User: What is the target, and where does the antibody sit?

Target: MASKLVFSPSEDEILIQEVQANSILYDLADANYKNIIMKDSIWTEISLKIGKSVDDTKKRWKNIRDSYSKNKRKPGTGSAATKKKWNFAPHLGFLDRVEYE

Starting Fv: VH: EVQLVESGGGLVQPGGSLRLSCAASGFTISDYWMHWVRQATGKGLEWVSGISIIGSTYYPDSVKGRFTISRENAKNSLYLQMNSLRAGDTAVYYCARFRVSSSGSIVGTDVWGQGTTVTVSS VL: DIQMTQSPSTLSASVGDRVTITCRASQSVSDFLAWYQQKPGKAPKLLIYKASSLQSGVPSRFSGSGSGTEFTLTISSLQPDDFATYYCKQDGLYQTFGQGTKVEIK

Predicted complex (target, then binder):
Amino acid sequence: MASKLVFSPSEDEILIQEVQANSILYDLADANYKNIIMKDSIWTEISLKIGKSVDDTKKRWKNIRDSYSKNKRKPGTGSAATKKKWNFAPHLGFLDRVEYE
Amino acid sequence: EVQLVESGGGLVQPGGSLRLSCAASGFTISDYWMHWVRQATGKGLEWVSGISIIGSTYYPDSVKGRFTISRENAKNSLYLQMNSLRAGDTAVYYCARFRVSSSGSIVGTDVWGQGTTVTVSS
Amino acid sequence: DIQMTQSPSTLSASVGDRVTITCRASQSVSDFLAWYQQKPGKAPKLLIYKASSLQSGVPSRFSGSGSGTEFTLTISSLQPDDFATYYCKQDGLYQTFGQGTKVEIK
């Protein structure tokens, strides 16, 4: 009944690497962050590399990012401990430098 | 109304170079992925190059390093520079538009030119 | 490199026949699969995209199905205008065509 995203570990790895390579997708300071046409073109290229729809690719990224954010919610313990809780944490450190208040 | 017109085909010796052009009308080429597809006489279709909306370029191994796709947005034109040509490059070359809908669905290659013929022969 | 294999290579049929052409991918291409019709001396024409979606202006006797590695183009009742060569193409980043299926008059 519920929609399921089926991404293999290699598909997730490609997705993370491609998002990291394209700061426009996550970095509010990127000069083109609000350029919807450019972002959609990049999402299309990523989706074609993985062999998934653009919608599923975006949804999977949201799931990965949200899971990373959950691992960082632990109170006052230190950033290194928060980053190492699950399989993708070593690959997602680039997000720490842009998630800034 | 939407149209692609190829030009620049001809006879060339092995090892030579040739530049194909494709003029688009009725749409803006920078809003789409654009492709080159070739077909040797009596043979099937072969995709040989693509350029994305943001300018990323893609090639199969058979032409990588020898062919270069480019576009000139001011002239609404697509190009294929072909170097180090071989007899196996003899074909009709089609310019084609690869469409992705606004919702992100892949539509495929929905507009084709009529082709220009390249013959590589001594 | 994703290989696309069509069968049959040649098909003889009569007007009114139901025609089925299959296309097999060497690895999953999801639903990134299109079908094209080509007549001698002409450019290809898009028939089906995203495995099963009918392109605007294409008669409803054409239909597509499948996902992953196996795909089918069906012509429910062959018409004189349908004698042509048909190609599948996977629409990934590095695109590949099947070898083609020629539909000939019986």

Advisor: It is a MADF domain-containing protein from Aphidinae. The site centres on helical residues I37 to I50 and the following loop. All structures and binding outcomes here are computed estimates, not measurements. Numbering is sequential along each chain; antibody residues are marked heavy or light, and unmarked ones are the target's.

User: The first step makes heavy I53N, I54M and Y58P. The isoleucines touch target M38, S41, I42 and E45, and the tyrosine hydrogen-bonds to E45. Does this hurt or help?

Advisor: It hurts predicted binding, so the start remains the current lead. No reliable pose emerges to explain why.

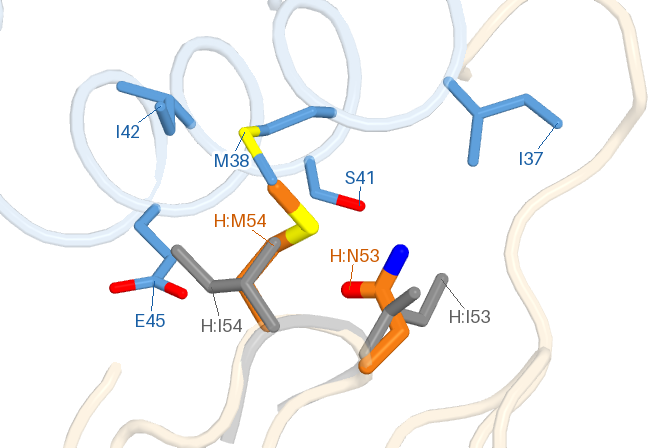
Heavy I54M and I53N overlaid on the earlier pose near target M38, S41 and E45, with old side chains gray, new ones orange and target residues blue. Here and below, any dashes link polar atoms that lie close in one sampled model; the text counts only contacts that most of the models share.

User: Are heavy W33M and S56K with light S30N and D91N worth keeping? Beforehand, the tryptophan touches E45 and L48, the heavy serine hydrogen-bonds to E45, and the light pair graze G51 and L48.

Advisor: Yes, predicted binding improves, making this the current lead. Heavy K56 forms a salt bridge with E45, heavy M33 and F98 rest against L48, and light N30 hydrogen-bonds to E11 and the I50 and G51 backbone. Charge pairing and added hydrogen bonds probably help, though no edit is isolated.

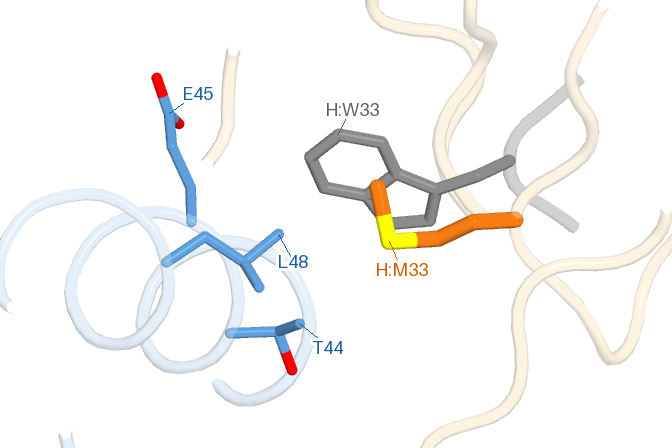
Heavy W33M beside target T44, E45 and L48.

User: What do heavy M33Y, K56N and G104Y with light N30S do to the complex? The old residues contact L48, E45, the V54 backbone and E11, respectively.

Advisor: They weaken it greatly in the prediction, leaving no dependable pose. Losing the lysine's charge may contribute.

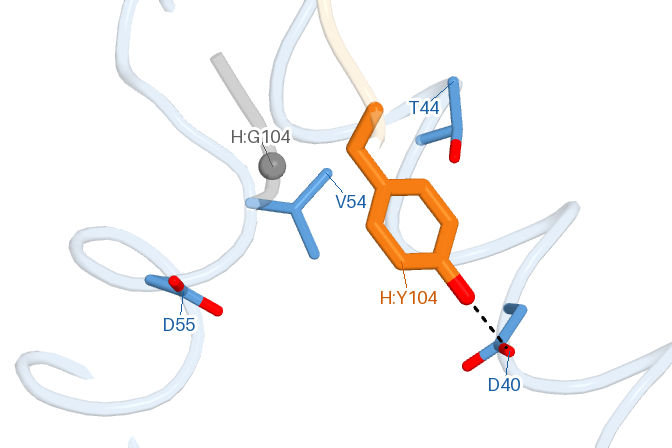
Heavy G104Y near target D40, T44 and V54.

User: Do light D31N and N91D, at positions skimming G51 and L48, hurt or help?

Advisor: They hurt modelled binding. Light N31 has no stable contact, light D91 still skims L48, and heavy V100 gains T44, which hardly explains the decline.

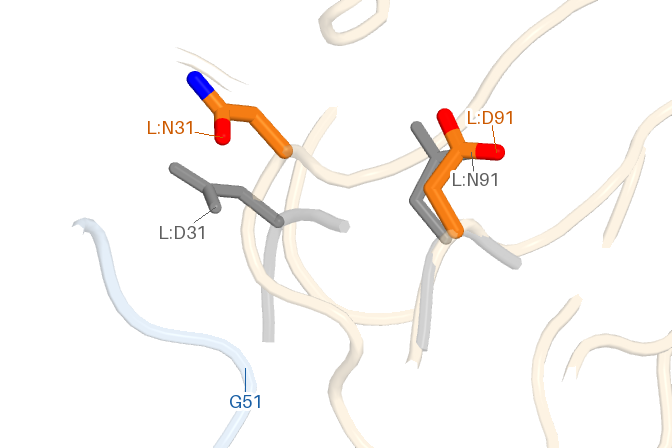
Light N91D and D31N with target G51.

User: Would heavy I54H and G104M with light F32M be worth adopting? The isoleucine touches M38 and S41, the glycine bonds to V54's backbone, and the phenylalanine covers S47, L48, G51 and K52.

Advisor: No, computed binding declines. The histidine hydrogen-bonds to S41 and E45, but the salt bridge and V54 backbone bond disappear, and light M32 covers less. Those losses seem to outweigh the gains.

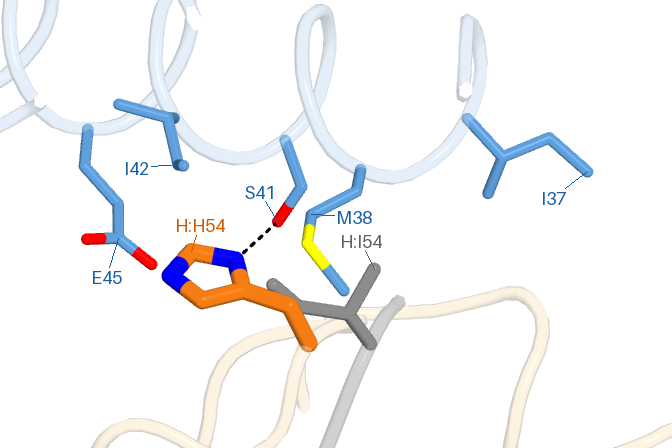
Heavy I54H among target M38, S41 and E45.

User: How do heavy Y32N and light Q55Y affect the complex's strength? Neither position steadily touches the target.

Advisor: They are predicted to strengthen it, and both join the current lead. Neither new residue makes a lasting contact, so the cause is unclear.

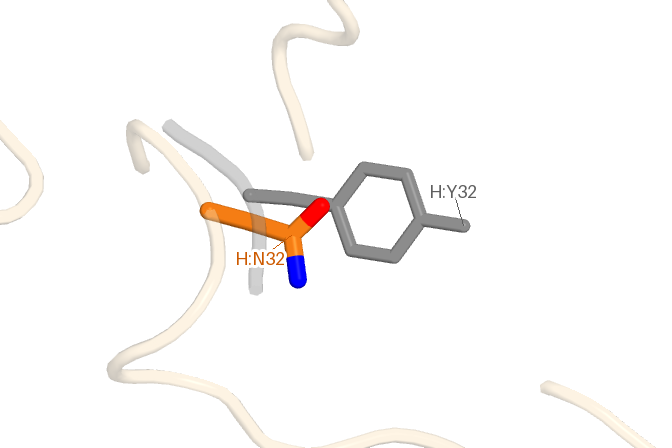
Heavy Y32N, with no target residue close enough to draw.

User: Do heavy M33Q, K56N, V100I and G104K hurt or help? The valine grazes T44 and V54; the others hold L48, E45 and V54's backbone.

Advisor: They hurt predicted binding badly, and the pose becomes uncertain. Removing both a nonpolar contact and a salt bridge is a plausible cause.

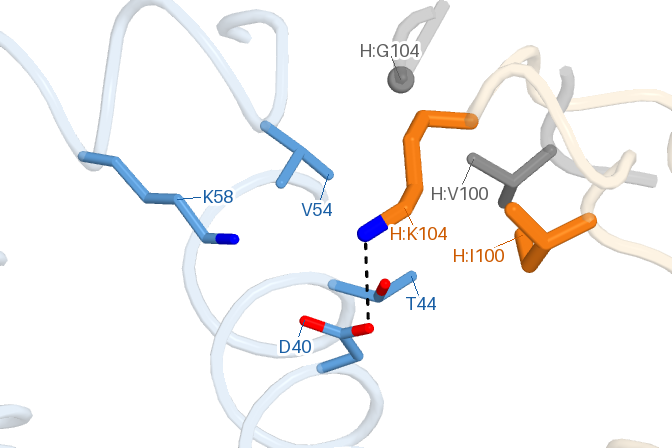
Heavy G104K and V100I near target D40, T44 and V54.

User: Are heavy Y58N and light F32Q worth keeping? The tyrosine bonds to E45, and the phenylalanine covers L48, G51 and K52.

Advisor: Not especially; expected binding barely changes, and the current lead stays. The asparagine only brushes E45 and the glutamine retains G51, suggesting neither ring is essential.

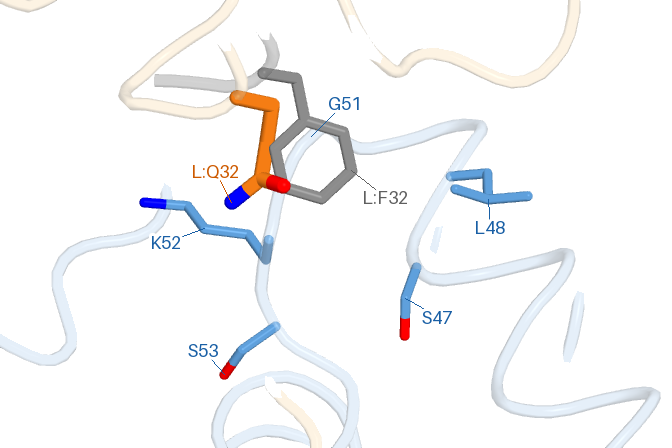
Light F32Q beside target L48, G51 and K52.

User: What do heavy K56Y and F98W with light F32N do to the complex? The lysine pairs with E45, and both phenylalanines touch L48.

Advisor: They sharply weaken the modelled complex. No trustworthy pose remains, so lost charge pairing or crowding near L48 is only a guess.

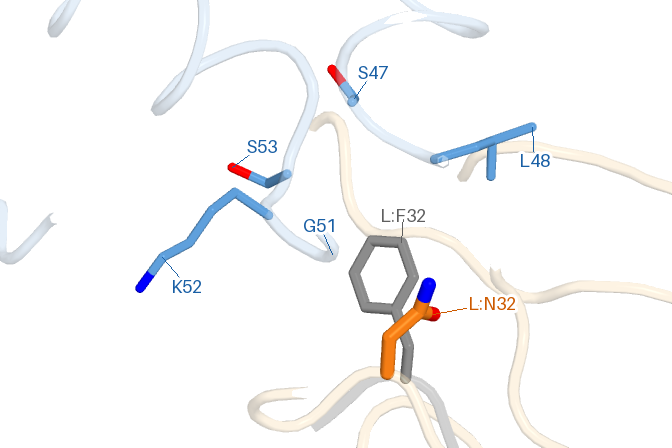
Light F32N beside target L48, G51 and K52.

User: Do heavy I53V, V100I and I106P hurt or help? The first position grazes I37 and S41, the second grazes T44 and V54, and the third lies against L48.

Advisor: They help predicted binding and enter the current lead. Heavy I100 sits against T44, heavy P106 keeps L48, and heavy S103 gains a backbone hydrogen bond with D55. Fuller packing and a proline-stiffened loop may both contribute.

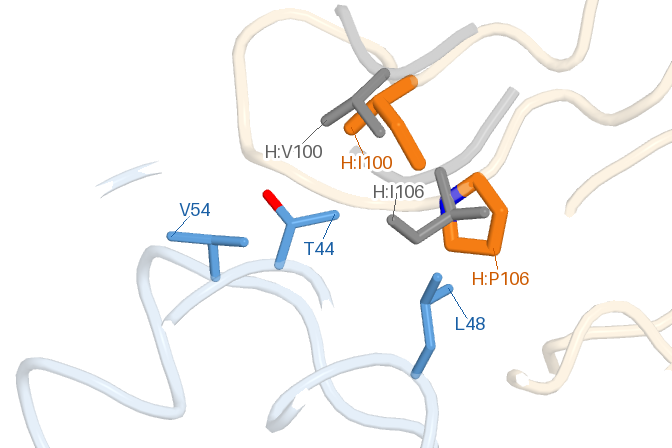
Heavy V100I and I106P with target T44, L48 and V54.

User: Heavy S103 and G104 bond backbone to backbone with target D55 and V54. Are heavy S103L and G104L worth adopting?

Advisor: No, computed binding falls. Heavy L104 touches D40 and V54, but both backbone bonds vanish, along with some packing elsewhere. Bulky side chains probably displace the loop.

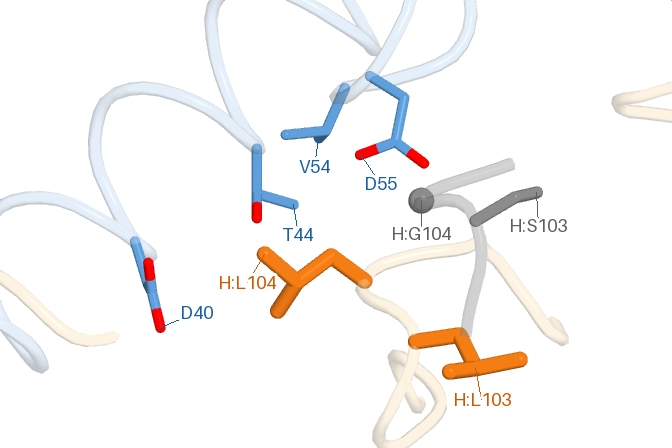
Heavy G104L and S103L near target D40, V54 and D55.

User: How do heavy I100V and light N30S affect the complex? The isoleucine touches T44; the asparagine bonds to E11 and G51's backbone.

Advisor: They are expected to weaken it. Valine scarcely reaches T44, and serine keeps the G51 bond but misses E11. Both seem too short.

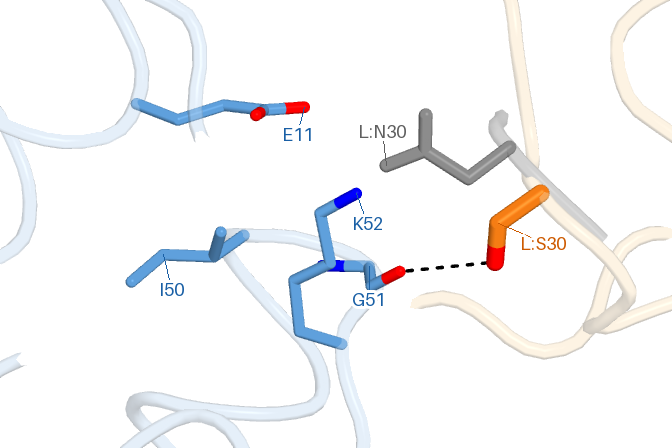
Light N30S with target E11 and G51.

User: Do heavy K56N, Y58D and S103A hurt or help? The first two positions contact E45, the third D55's backbone.

Advisor: They hurt predicted binding severely. A hydrogen bond replaces the salt bridge, the aspartate sits near E45, and the D55 bond goes. Repulsion between the acids likely adds to the damage.

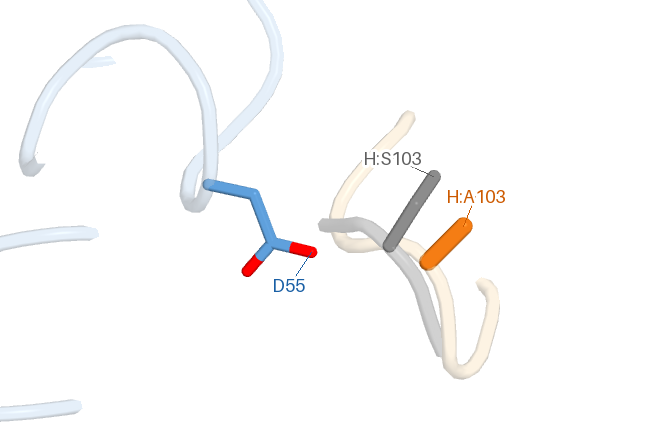
Heavy S103A beside target D55.

User: Would heavy Y58F with light N30L and G92T be worth keeping? The tyrosine touches E45, the asparagine bonds to E11 and G51, and the glycine brushes L48.

Advisor: No, modelled binding drops steeply. Phenylalanine still touches E45, but leucine trades both hydrogen bonds for contact with K52. The D55 bond and heavy F98's contact with L48 also go, so the damage may be shared.

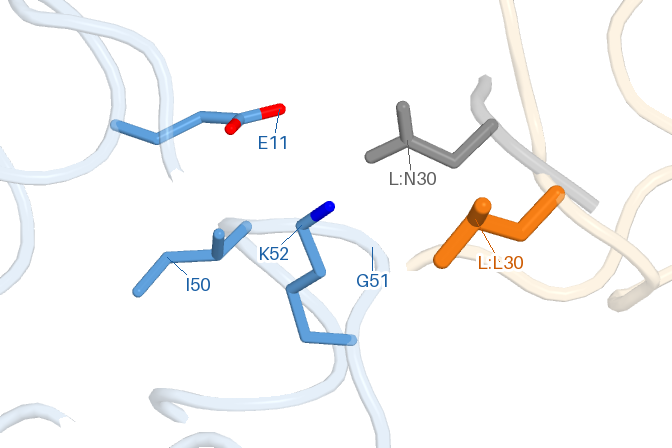
Light N30L near target E11, G51 and K52.

User: What do heavy V53I and S105T with light N30S do to the complex? The heavy pair graze I37, S41 and S53, while the asparagine links E11 and G51.

Advisor: They weaken it greatly in the prediction. The heavy positions stay marginal and serine again misses E11, a likely factor that doesn't fully explain so large a drop.

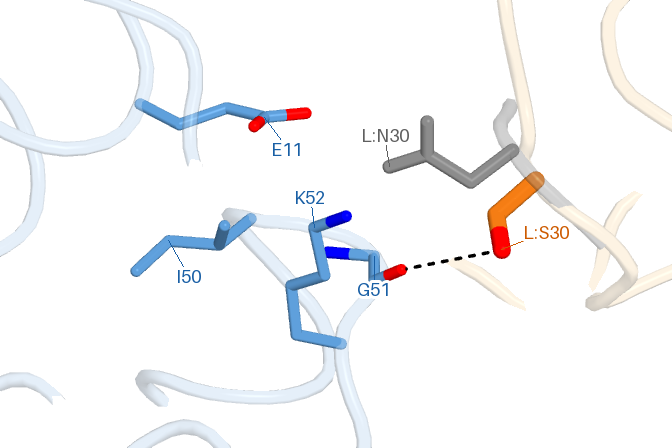
Light N30S near target E11, I50 and G51.

User: Do heavy Y58M and I100V with light N30R and L93V hurt or help? The first three positions contact E45, T44, E11 and G51; the leucine spans E45, L48 and K49.

Advisor: They hurt computed binding greatly. No credible pose results, so blame can't be assigned.

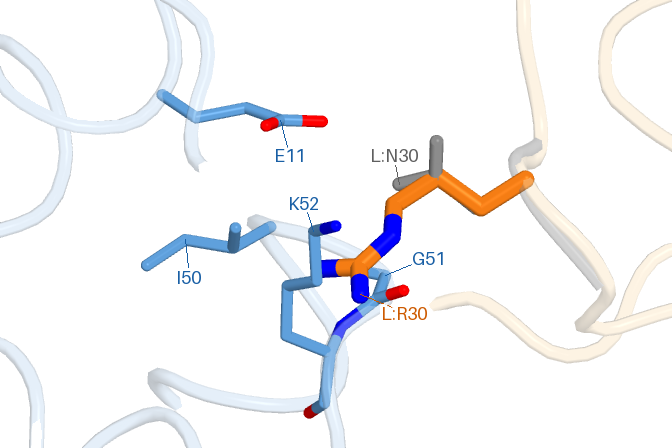
Light N30R overlaid on the earlier pose near target E11 and G51.

User: Are heavy K56H, G104Y and S105Q with light L93E worth adopting? The old residues respectively pair with E45, bond to V54, graze S53 and span E45, L48 and K49.

Advisor: No, predicted binding declines. Histidine hydrogen-bonds to E45 and tyrosine to D40, while glutamate keeps K49 and a backbone bond with L48. These apparently cannot replace the salt bridge, V54 bond and leucine packing.

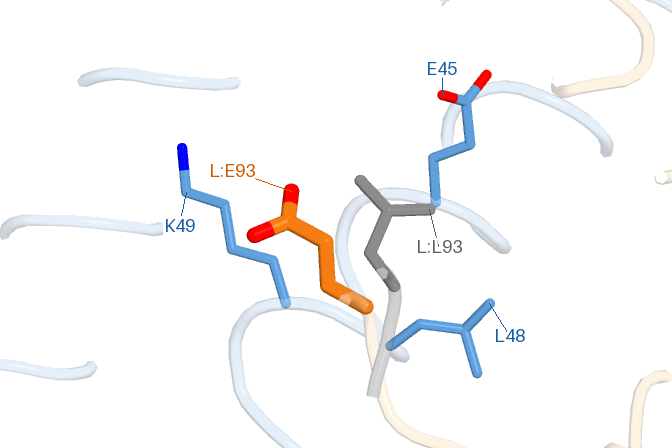
Light L93E beside target E45, L48 and K49.

User: Which design comes out best?

Advisor: The current lead, with heavy Y32N, W33M, I53V, S56K, V100I and I106P, plus light S30N, Q55Y and D91N. It is predicted to bind far better than the start, with a confidently modelled interface.

Final Fv: VH: EVQLVESGGGLVQPGGSLRLSCAASGFTISDNMMHWVRQATGKGLEWVSGISVIGKTYYPDSVKGRFTISRENAKNSLYLQMNSLRAGDTAVYYCARFRISSSGSPVGTDVWGQGTTVTVSS VL: DIQMTQSPSTLSASVGDRVTITCRASQSVNDFLAWYQQKPGKAPKLLIYKASSLYSGVPSRFSGSGSGTEFTLTISSLQPDDFATYYCKQNGLYQTFGQGTKVEIK

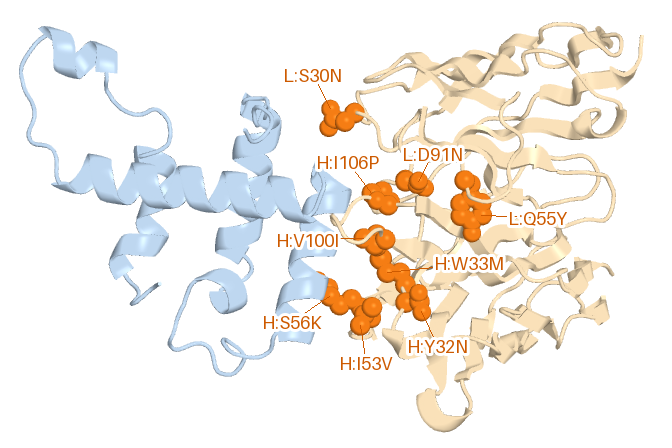
The final complex, with the target pale blue, the binder pale orange and changed side chains as orange spheres.

User: What does this target want from a binder?

Advisor: Every step combines edits, so individual preferences are inferences. The predictions favor nonpolar side chains around L48 (heavy M33, F98 and P106, light L93), with heavy I100 against T44 and heavy I54 against I37, M38 and S41. They favor a positive heavy K56 opposite E45, an amide at light N30 reaching E11 and G51, and small heavy S103 and G104 for backbone pairing with target D55 and V54.

The rings of heavy Y58 and light F32 appear replaceable. The predictions disfavor losing the salt bridge, placing an acid beside E45, enlarging heavy G104 or giving up the E11 bond.